A tyrosine sits midway along one strand of the binding site on UPF0763 protein WS1752 from Wolinella succinogenes, with glutamates on one side and a run of hydrophobic residues on the other.

Target sequence: MEKLVESLSSNQKRNQALLHPFEGNEALLELTKGRLGNEEPCHVKGAQGEEYVILPKHLLLGLVNLLQKGREERVKLNLERDILQQMPIDFEDVWEVALQEIHRENANPSYVDTKRLIKEIKRRHPNLFFQLGDLFGRAKEEMLD

Starting minibinder, 75 residues: GELTLDDDDDPVTLTVDGYTLTLQRFGNIVIIHITDPDDDDWVIIPYPPEPVRVRARLTDSDDDKIRIRLRFDPQ

Predicted starting complex, target first:
């Protein structure tokens, strides 16, 4: 996976398809037979400065999978942050409720609005979170020591 | 053979010597998909700034090359 990202980022020593501009609106793309599944991307520049990349299908699917995994990890980090900001009594309890709601409400969990989700959970289950009165009570207790 | 993809978004397919060329439009994006006899695929995703007609011609030759002529016409 890291080699795929490095290959796409490099402009040097690439496999090249030939894209020849004709009359500005035409292009000729040459590909080598038996090398269509080549692991290296082909960089192509259009007649008007457009840039394209030709990828084997398995490389594109690998990139999509990597991006999906990254989005899922970002949602988990945002969820952790947003839960903690609401002062949960037990983080794991809120975490489990949030995961159940994500699966129930979203066909695509990579695009979850975690702030909205946690606010809704707090509205439905206020008992899972500390109230401001509890925090002020704790501070007063510490002062009495 | 030659393919033409207009504003209609039905896919168009052409097969030459076991290679299949498919064009499909999704709004301003045209996907160019090439399948060979061994199931090795290529995906070309042009992204023109405005919708254009895409014409593609696939030519197989003896010199181990596959040539695809692409023409982008304004509509």
């Amino acid at each position: 996976m890291e080699k795929l990202v490095e290959s796409l980022s490099s402009n040097q020593k690439r496999n090249q398809a030939l894209l020849h501009p004709f009359e500005g609106n035409e292009a000729l793309l040459e590909l080598t037979k038996g090398r269509l599944g080549n692991e290296e991307p082909c960089h192509v520049k259009g007649a008007q400065g457009e840039e394209y990349v030709i990828l084997p299908k398995h490389l594109l699917l690998g990139l999509v999978n990597l991006l999906q995994k990254g989005r899922e990890e970002r949602v988990k980090l945002n969820l952790e942050r947003d839960i903690l900001q609401q002062m949960p009594i037990d983080f794991e309890d809120v975490w489990e409720v949030a995961l159940q709601e994500i699966h129930r409400e979203n066909a695509n969990p990579s695009y979850v609005d975690t702030k909205r989700l946690i606010k809704e959970i707090k509205r439905r289950h206020p008992n899972l979170f500390f109230q401001l009165g509890d925090l002020f009570g704790r501070a007063k207790e510490e002062m009495l020591d | 053979g030659e393919l033409t993809l207009d504003d209609d978004d039905d896919p168009v397919t052409l097969t030459v010597d076991g290679y299949t060329l498919t064009l499909q439009r999704f709004g301003n994006i045209v996907i160019i998909h090439i399948t060979d006899p061994d199931d090795d695929d290529w995906v070309i995703i042009p992204y023109p700034p405005e919708p254009v007609r895409v014409r593609a011609r696939l030519t197989d030759s003896d010199d181990d090359k596959i040539r695809i002529r692409l023409r982008f016409d304004p509509q």

All structures and binding outcomes here are computed predictions, not measurements. Each variant edits the reference, meaning the best binder so far, and is compared with it. Edited residues always belong to the binder.

What do Asp40→Asn, Trp42→Leu and Ser61→Asp do to the starting design? It has no reliable pose on the target, so these strand residues have no assignable contacts.

Prediction: The variant probably ranks worse. Its placement is also uncertain, leaving no contacts to explain the result.

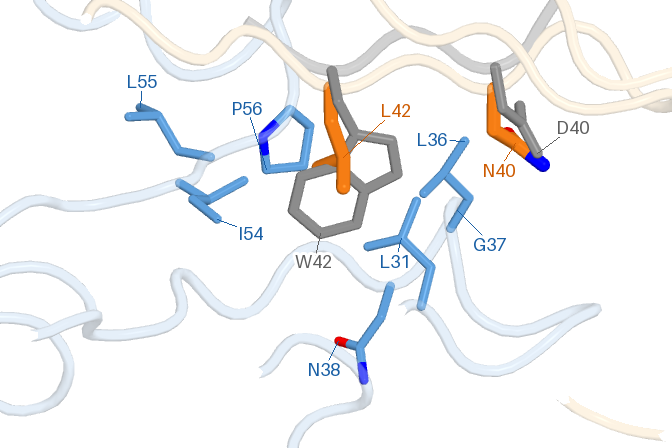
Trp42→Leu and Asp40→Asn, with old side chains gray, new ones orange and target residues, including Leu31, Leu36 and Ile54, blue. Dashes in these pictures mark polar contacts in a single prediction; the description keeps to bonds found in a majority of the models.

How does Trp42→Leu fare with two other strand edits, Pro46→Val and Asp60→Pro?

Prediction: Expected binding is about the same. No dependable pose emerges, and the starting design remains the reference.

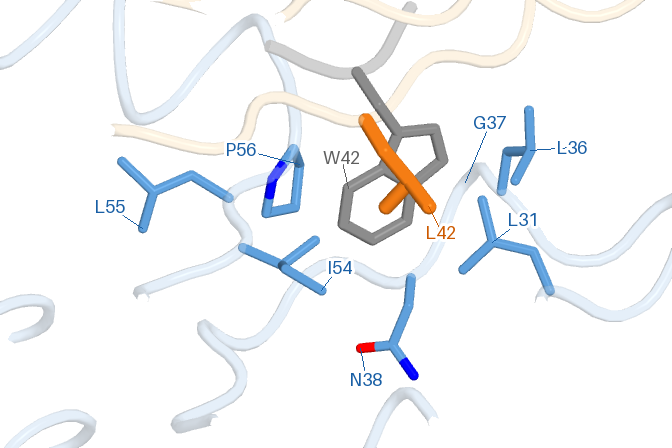
Trp42→Leu with target Leu31, Leu36, Ile54 and Pro56.

What if Trp42→Leu and Ser61→Asp come with Leu3→Ile in the binder's first strand?

Prediction: This variant is expected to be a weaker binder, again without a pose reliable enough to show why.

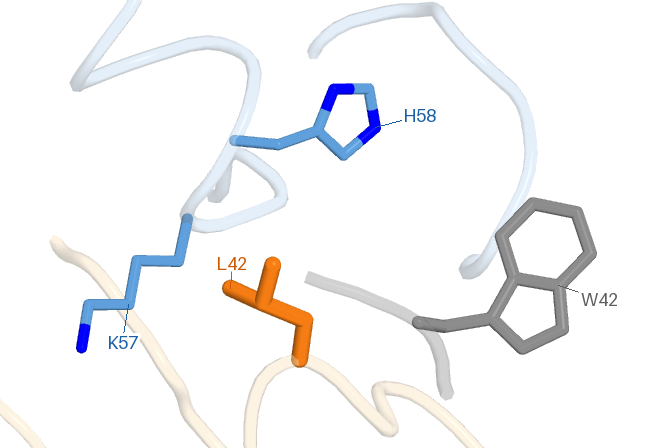
Trp42→Leu near target Lys57 and His58, with the old binder laid onto the new pose.

What follows from Asp40→Gly, Asp41→Pro and Ile44→Val, all in the fifth strand?

Prediction: The ranking hardly moves, and the binder's position stays unresolved.

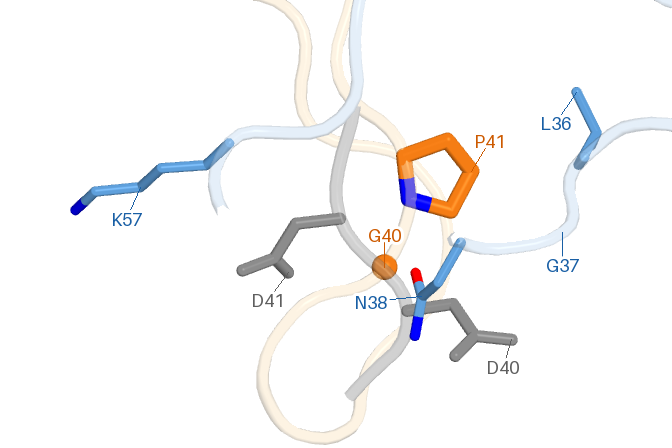
Asp41→Pro and Asp40→Gly with target Leu36, Gly37, Asn38 and Lys57.

What does Ser61→Asp, in the sixth strand, do alone?

Prediction: Computed affinity is lower. The edit is unfavorable in the starting design, though no trustworthy contacts supply a reason.

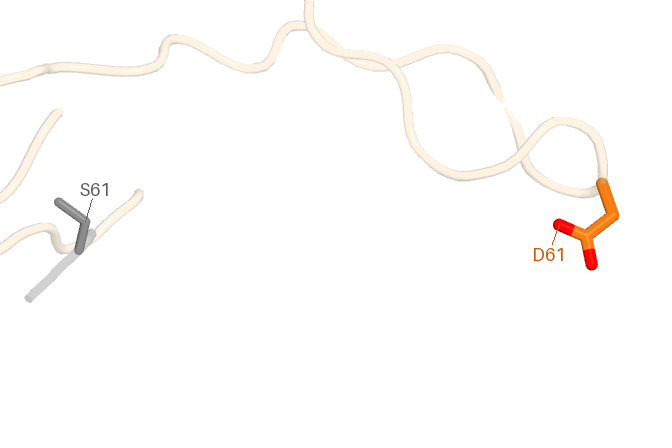
Ser61→Asp, with the old binder laid onto the new pose and no target residue close enough to draw.

How does Trp42→Leu perform alongside Tyr47→Phe in the fifth strand and Asp60→Ile in the sixth?

Prediction: The variant ranks better and becomes the reference, now with a defined pose. Leu42 nestles among target Leu31, Leu36, Glu39, Ile54 and Pro56. Phe47 lies against target Glu51 and Val53 and pairs its backbone with the former, while Ile60 only grazes target Lys33. Leucine plausibly suits its mostly nonpolar patch, but it brought no gain in earlier combinations, so the credit belongs to the set.

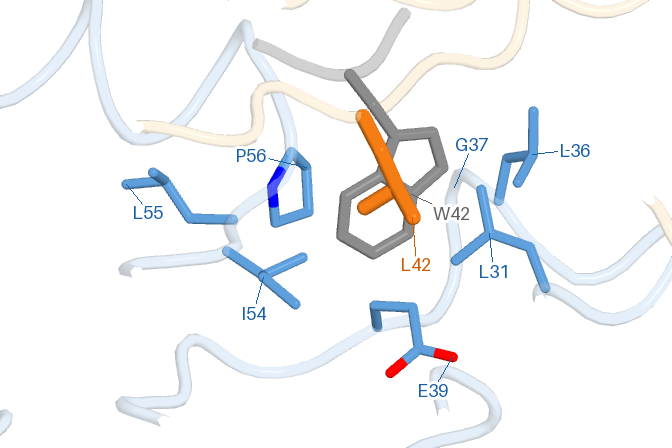
Trp42→Leu with target Leu31, Leu36, Glu39, Ile54 and Pro56.

What comes of lengthening an acidic side chain with Asp41→Glu? This fifth-strand aspartate only brushes target Leu36, Gly37, Pro56 and Lys57.

Prediction: The edit is predicted to boost binding and is carried forward. Glu41 rests against target Lys57, forming a salt bridge and a hydrogen bond between the backbones. The closer overall fit to this lysine probably helps, although the shares of backbone and charge cannot be separated here.

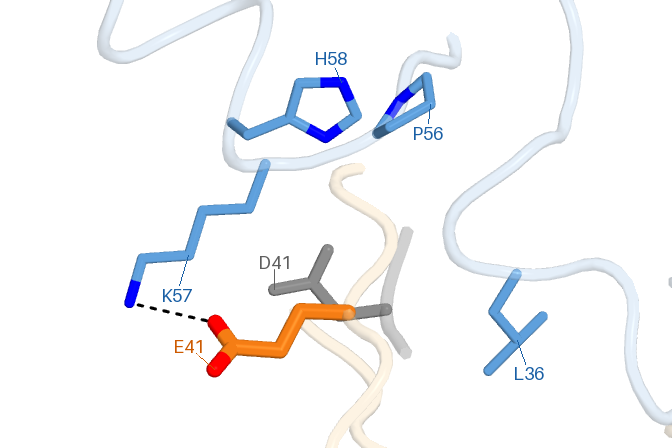
Asp41→Glu with target Leu36, Pro56, Lys57 and His58.

What happens with Pro11→Thr, Phe26→Asp and Ser61→Asp? Pro11, in a loop, and Phe26, in the third strand, make no lasting target contact, while Ser61 has a backbone hydrogen bond to target Lys33.

Prediction: The variant ranks far worse and loses its defined pose. Replacing an aromatic residue with a charge may disturb the binder's own fold, but that edit is not tested alone.

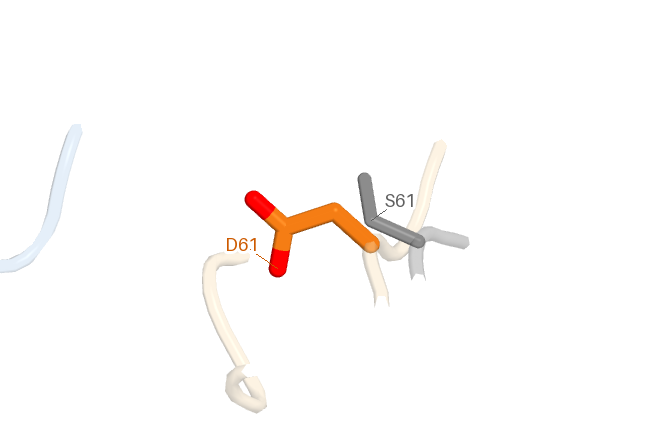
Ser61→Asp, with no target residue near enough to show.

How about Ile34→Leu, Pro46→Val and Ser61→Asp? Ile34, in the fourth strand, touches target Leu36, Pro46 meets target Tyr52, and Ser61 has its backbone bond to target Lys33.

Prediction: Modelled affinity is higher, and all three edits enter the reference. Each position keeps its partner, while binder Lys65 and Phe72 gain contact with target Glu30 and Glu50, respectively. Valine generally suits a strand better than proline and may steady this one, although an earlier set containing it made no difference. Asp61, unfavorable in the starting design, is at least tolerated in this company.

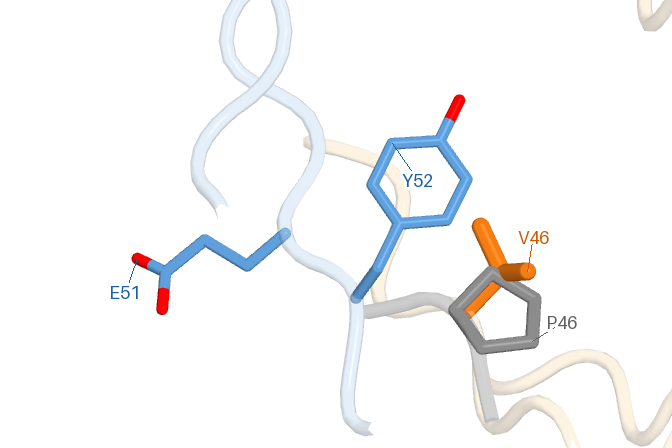
Pro46→Val with target Glu51 and Tyr52.

What is the effect of Glu41→Asp, Phe47→Arg and Ile66→Asn? Glu41 pairs with target Lys57, and Phe47 with target Glu51 and Val53. Ile66, in the seventh strand, bonds to the backbone of target Leu31 and leans on that residue and target Lys33.

Prediction: A far weaker binder is expected, with no reliable pose. Putting charged or polar groups in place of nonpolar ones may undermine both strands that pair with the target.

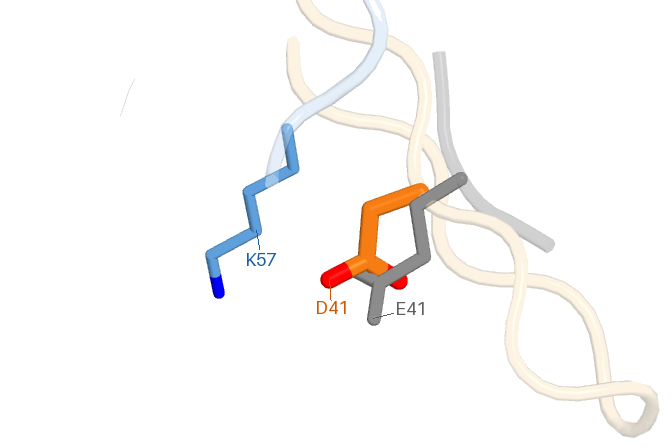
Glu41→Asp beside target Lys57.

Does Pro37→Ala matter? This loop proline has no persistent contact with the target.

Prediction: The variant ranks about level and is not kept. Alanine also stays clear of the target. Binder Lys65, Leu70 and Phe72 lose contact with target Glu30, Tyr52 and Glu50, respectively, which suggests that those contacts contribute little.

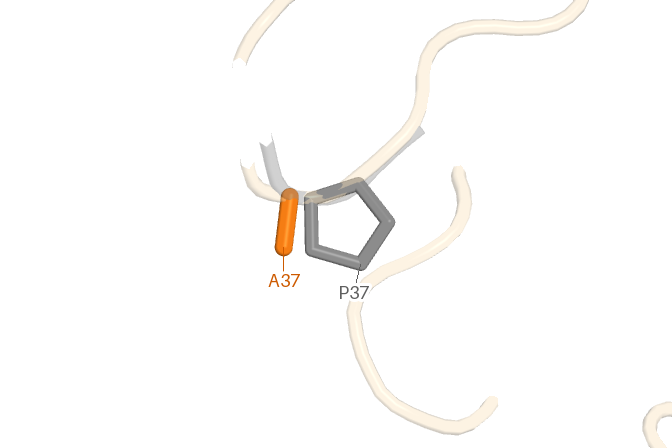
Pro37→Ala, with no target residue within drawing range.

Where do Val46→Lys, Pro49→Tyr and Arg71→Ser lead? Val46 touches target Tyr52, and the loop residue Pro49 touches target Glu50. Arg71, in the seventh strand, meets target Asn25 and forms a salt bridge with target Glu26.

Prediction: Expected affinity is essentially unchanged, so the reference stands. Lys46 reaches target Glu50 and Tyr52, Tyr49 finds no steady partner, and Ser71 only skims the arginine's former neighbors. The salt bridge may be dispensable, or gains elsewhere may offset its loss.

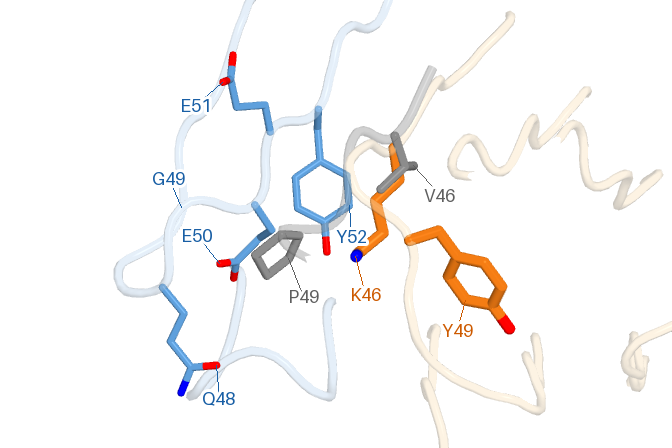
Val46→Lys and Pro49→Tyr with target Gln48 through Tyr52.

What results from His33→Asp, Val43→Phe and Arg71→Asn? His33, in the fourth strand, touches target Lys57. Val43 pairs its backbone with target Leu55 and contacts target Lys57 and Leu60, while Arg71 bridges to target Glu26.

Prediction: The variant ranks about the same and is set aside. Asp33 loses touch with the target, Phe43 preserves the valine's contacts, and Asn71 hydrogen-bonds to target Glu26. There appears to be room for a phenyl ring at binder position 43.

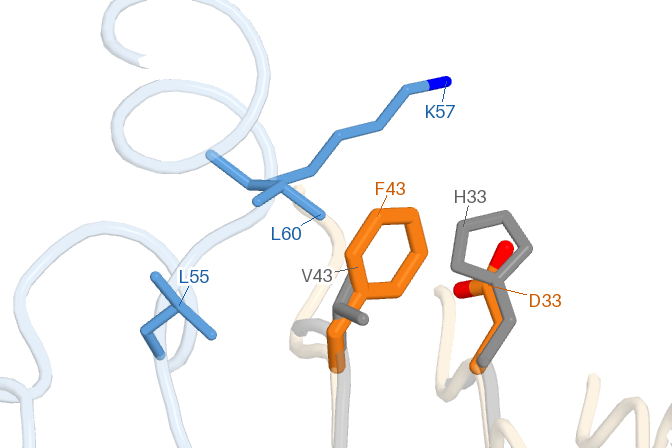
Val43→Phe and His33→Asp with target Leu55, Lys57 and Leu60.

How does the binder respond to Asp64→Tyr? This loop aspartate shares a backbone hydrogen bond with target Lys33.

Prediction: Modelled binding holds steady, and the reference is retained. Tyr64 makes the same bond, probably because a main-chain interaction in this loop asks little of the side chain.

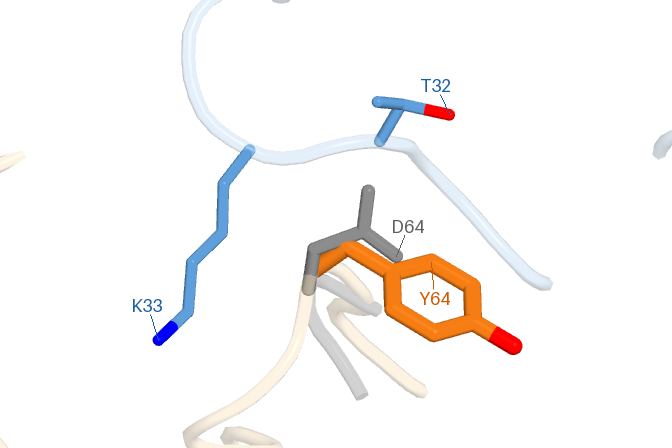
Asp64→Tyr with target Thr32 and Lys33.

What about Pro49→His, Asp64→Arg and Ile66→Val? Pro49 touches target Glu50, Asp64 bonds to target Lys33, and Ile66 lies against target Leu31 and Lys33.

Prediction: The ranking is much the same, and the edits are not adopted. His49 hydrogen-bonds to the backbone of target Gly49. Arg64 and Val66 keep their backbone bonds, though valine gives up the isoleucine's packing. A smaller branched, nonpolar residue seems enough to maintain the strand pairing.

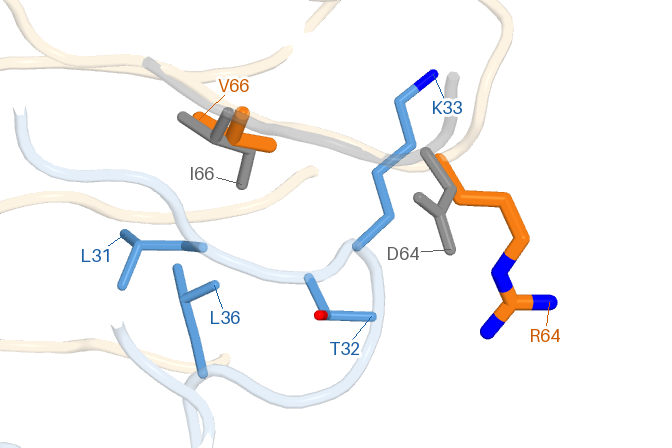
Ile66→Val and Asp64→Arg with target Leu31, Thr32, Lys33 and Leu36.

What does Glu41→Asp do by itself? Glu41 engages target Lys57 through packing, a backbone bond and a salt bridge.

Prediction: Computed affinity is comparable, and Glu41 stays in the reference. Asp41 loses the salt bridge but, unlike the aspartate in the earlier reference, holds the backbone bond and close packing. Those may matter more than the charge pair. The result also points toward Phe47→Arg, Ile66→Asn or the combination as the cause of the earlier large drop.

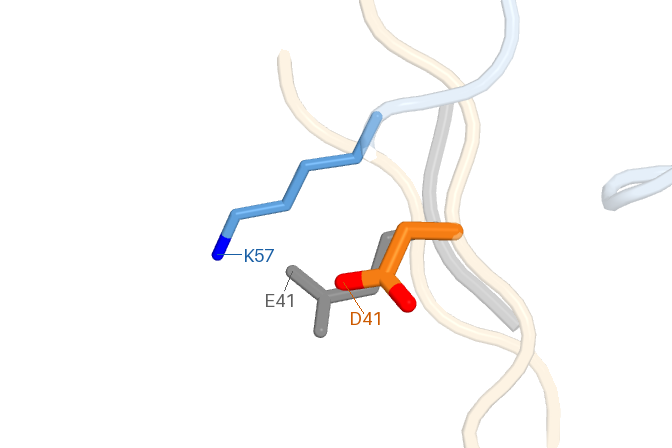
Glu41→Asp next to target Lys57.

What happens when Tyr19→Asp places an acid in the third strand, where the tyrosine makes only glancing contact with target Lys33?

Prediction: The edit is predicted to diminish binding. Asp19 forms a salt bridge with target Lys33, and binder Asp36 and Asp39 gain contacts on the same target loop. However, binder Asp36 and Leu42 lose target Leu36, and binder Asp61 loses its bond to target Lys33. The new attraction may rearrange this region at the cost of more useful packing.

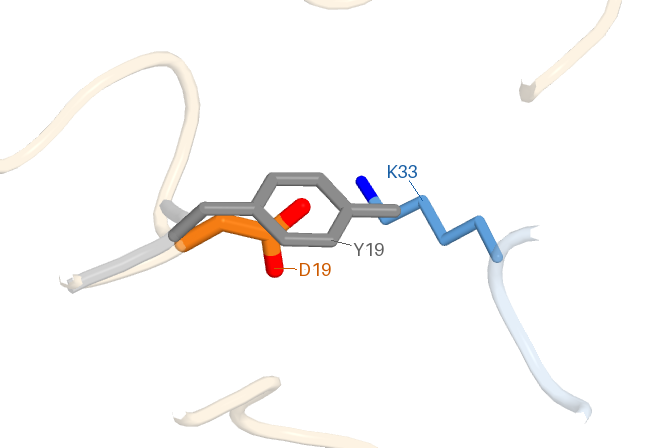
Tyr19→Asp with target Lys33.

How does Ile45→Tyr fare? This fifth-strand isoleucine pairs its backbone with target Val53.

Prediction: The variant ranks far worse and can no longer be placed reliably. The backbone contact alone does not explain this. Possibly the larger ring fits poorly within the binder and distorts the pairing strand.

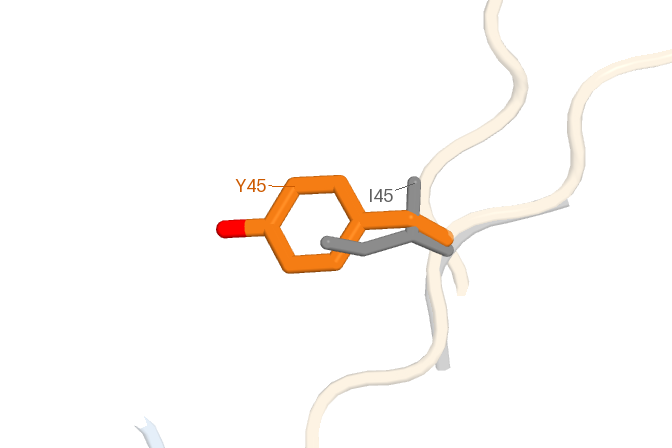
Ile45→Tyr, with the old binder overlaid on the new pose and no target residue close enough to draw.

What do Val43→Trp, Arg67→Ile and Arg69→Tyr bring? Val43 adjoins target Leu55, Lys57 and Leu60. Both arginines, in the seventh strand, lie against target Leu28, and Arg67 also forms a salt bridge with target Glu30.

Prediction: Expected affinity is far lower, and the pose becomes uncertain. Tryptophan may be too bulky where phenylalanine fitted, or the arginines may be needed beside this acidic target strand. The variant cannot distinguish these causes.

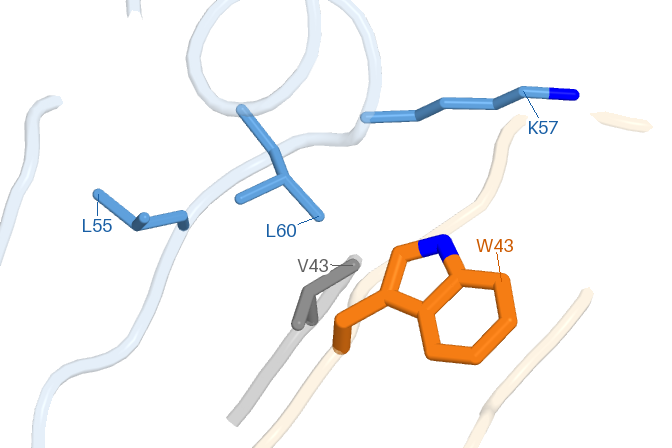
Val43→Trp with target Leu55, Lys57 and Leu60.

The best design overall carries Ile34→Leu, Asp41→Glu, Trp42→Leu, Pro46→Val, Tyr47→Phe, Asp60→Ile and Ser61→Asp. It ranks far better than the start, and its interface is predicted with moderate confidence.

Final sequence: GELTLDDDDDPVTLTVDGYTLTLQRFGNIVIIHLTDPDDDELVIIVFPPEPVRVRARLTIDDDDKIRIRLRFDPQ

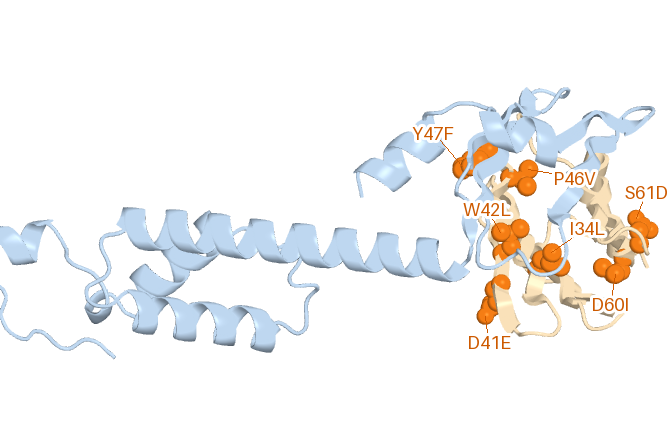
The final complex, with the target pale blue, the binder pale orange and side chains that differ from the start as orange spheres.

The predictions favor a binder that pairs two of its strands with the target's backbone. Binder positions 41, 43, 45 and 47 bond to target Lys57, Leu55, Val53 and Glu51. Binder positions 66, 68 and 70, with loop position 64, bond to target Leu31, Leu29, Ala27 and Lys33.

The favored binder side chains along these strands are largely nonpolar: leucine at 42 for the patch around target Leu31, Leu36 and Ile54, valine or phenylalanine at 43, isoleucine at 45, phenylalanine at 47, and isoleucine or valine at 66. Either acidic residue serves at 41 once its backbone bond is in place, and arginine at 67 complements target Glu30. Binder positions 37, 46, 49, 64 and 71 accept some variety.

The predictions argue most directly against tyrosine at binder position 45 and aspartate at 19, where a new salt bridge comes with lost packing on target Leu36. Evidence from combined edits also advises caution with aspartate at 26, tryptophan at 43, arginine at 47, asparagine at 66, and replacing the arginines at 67 and 69 together.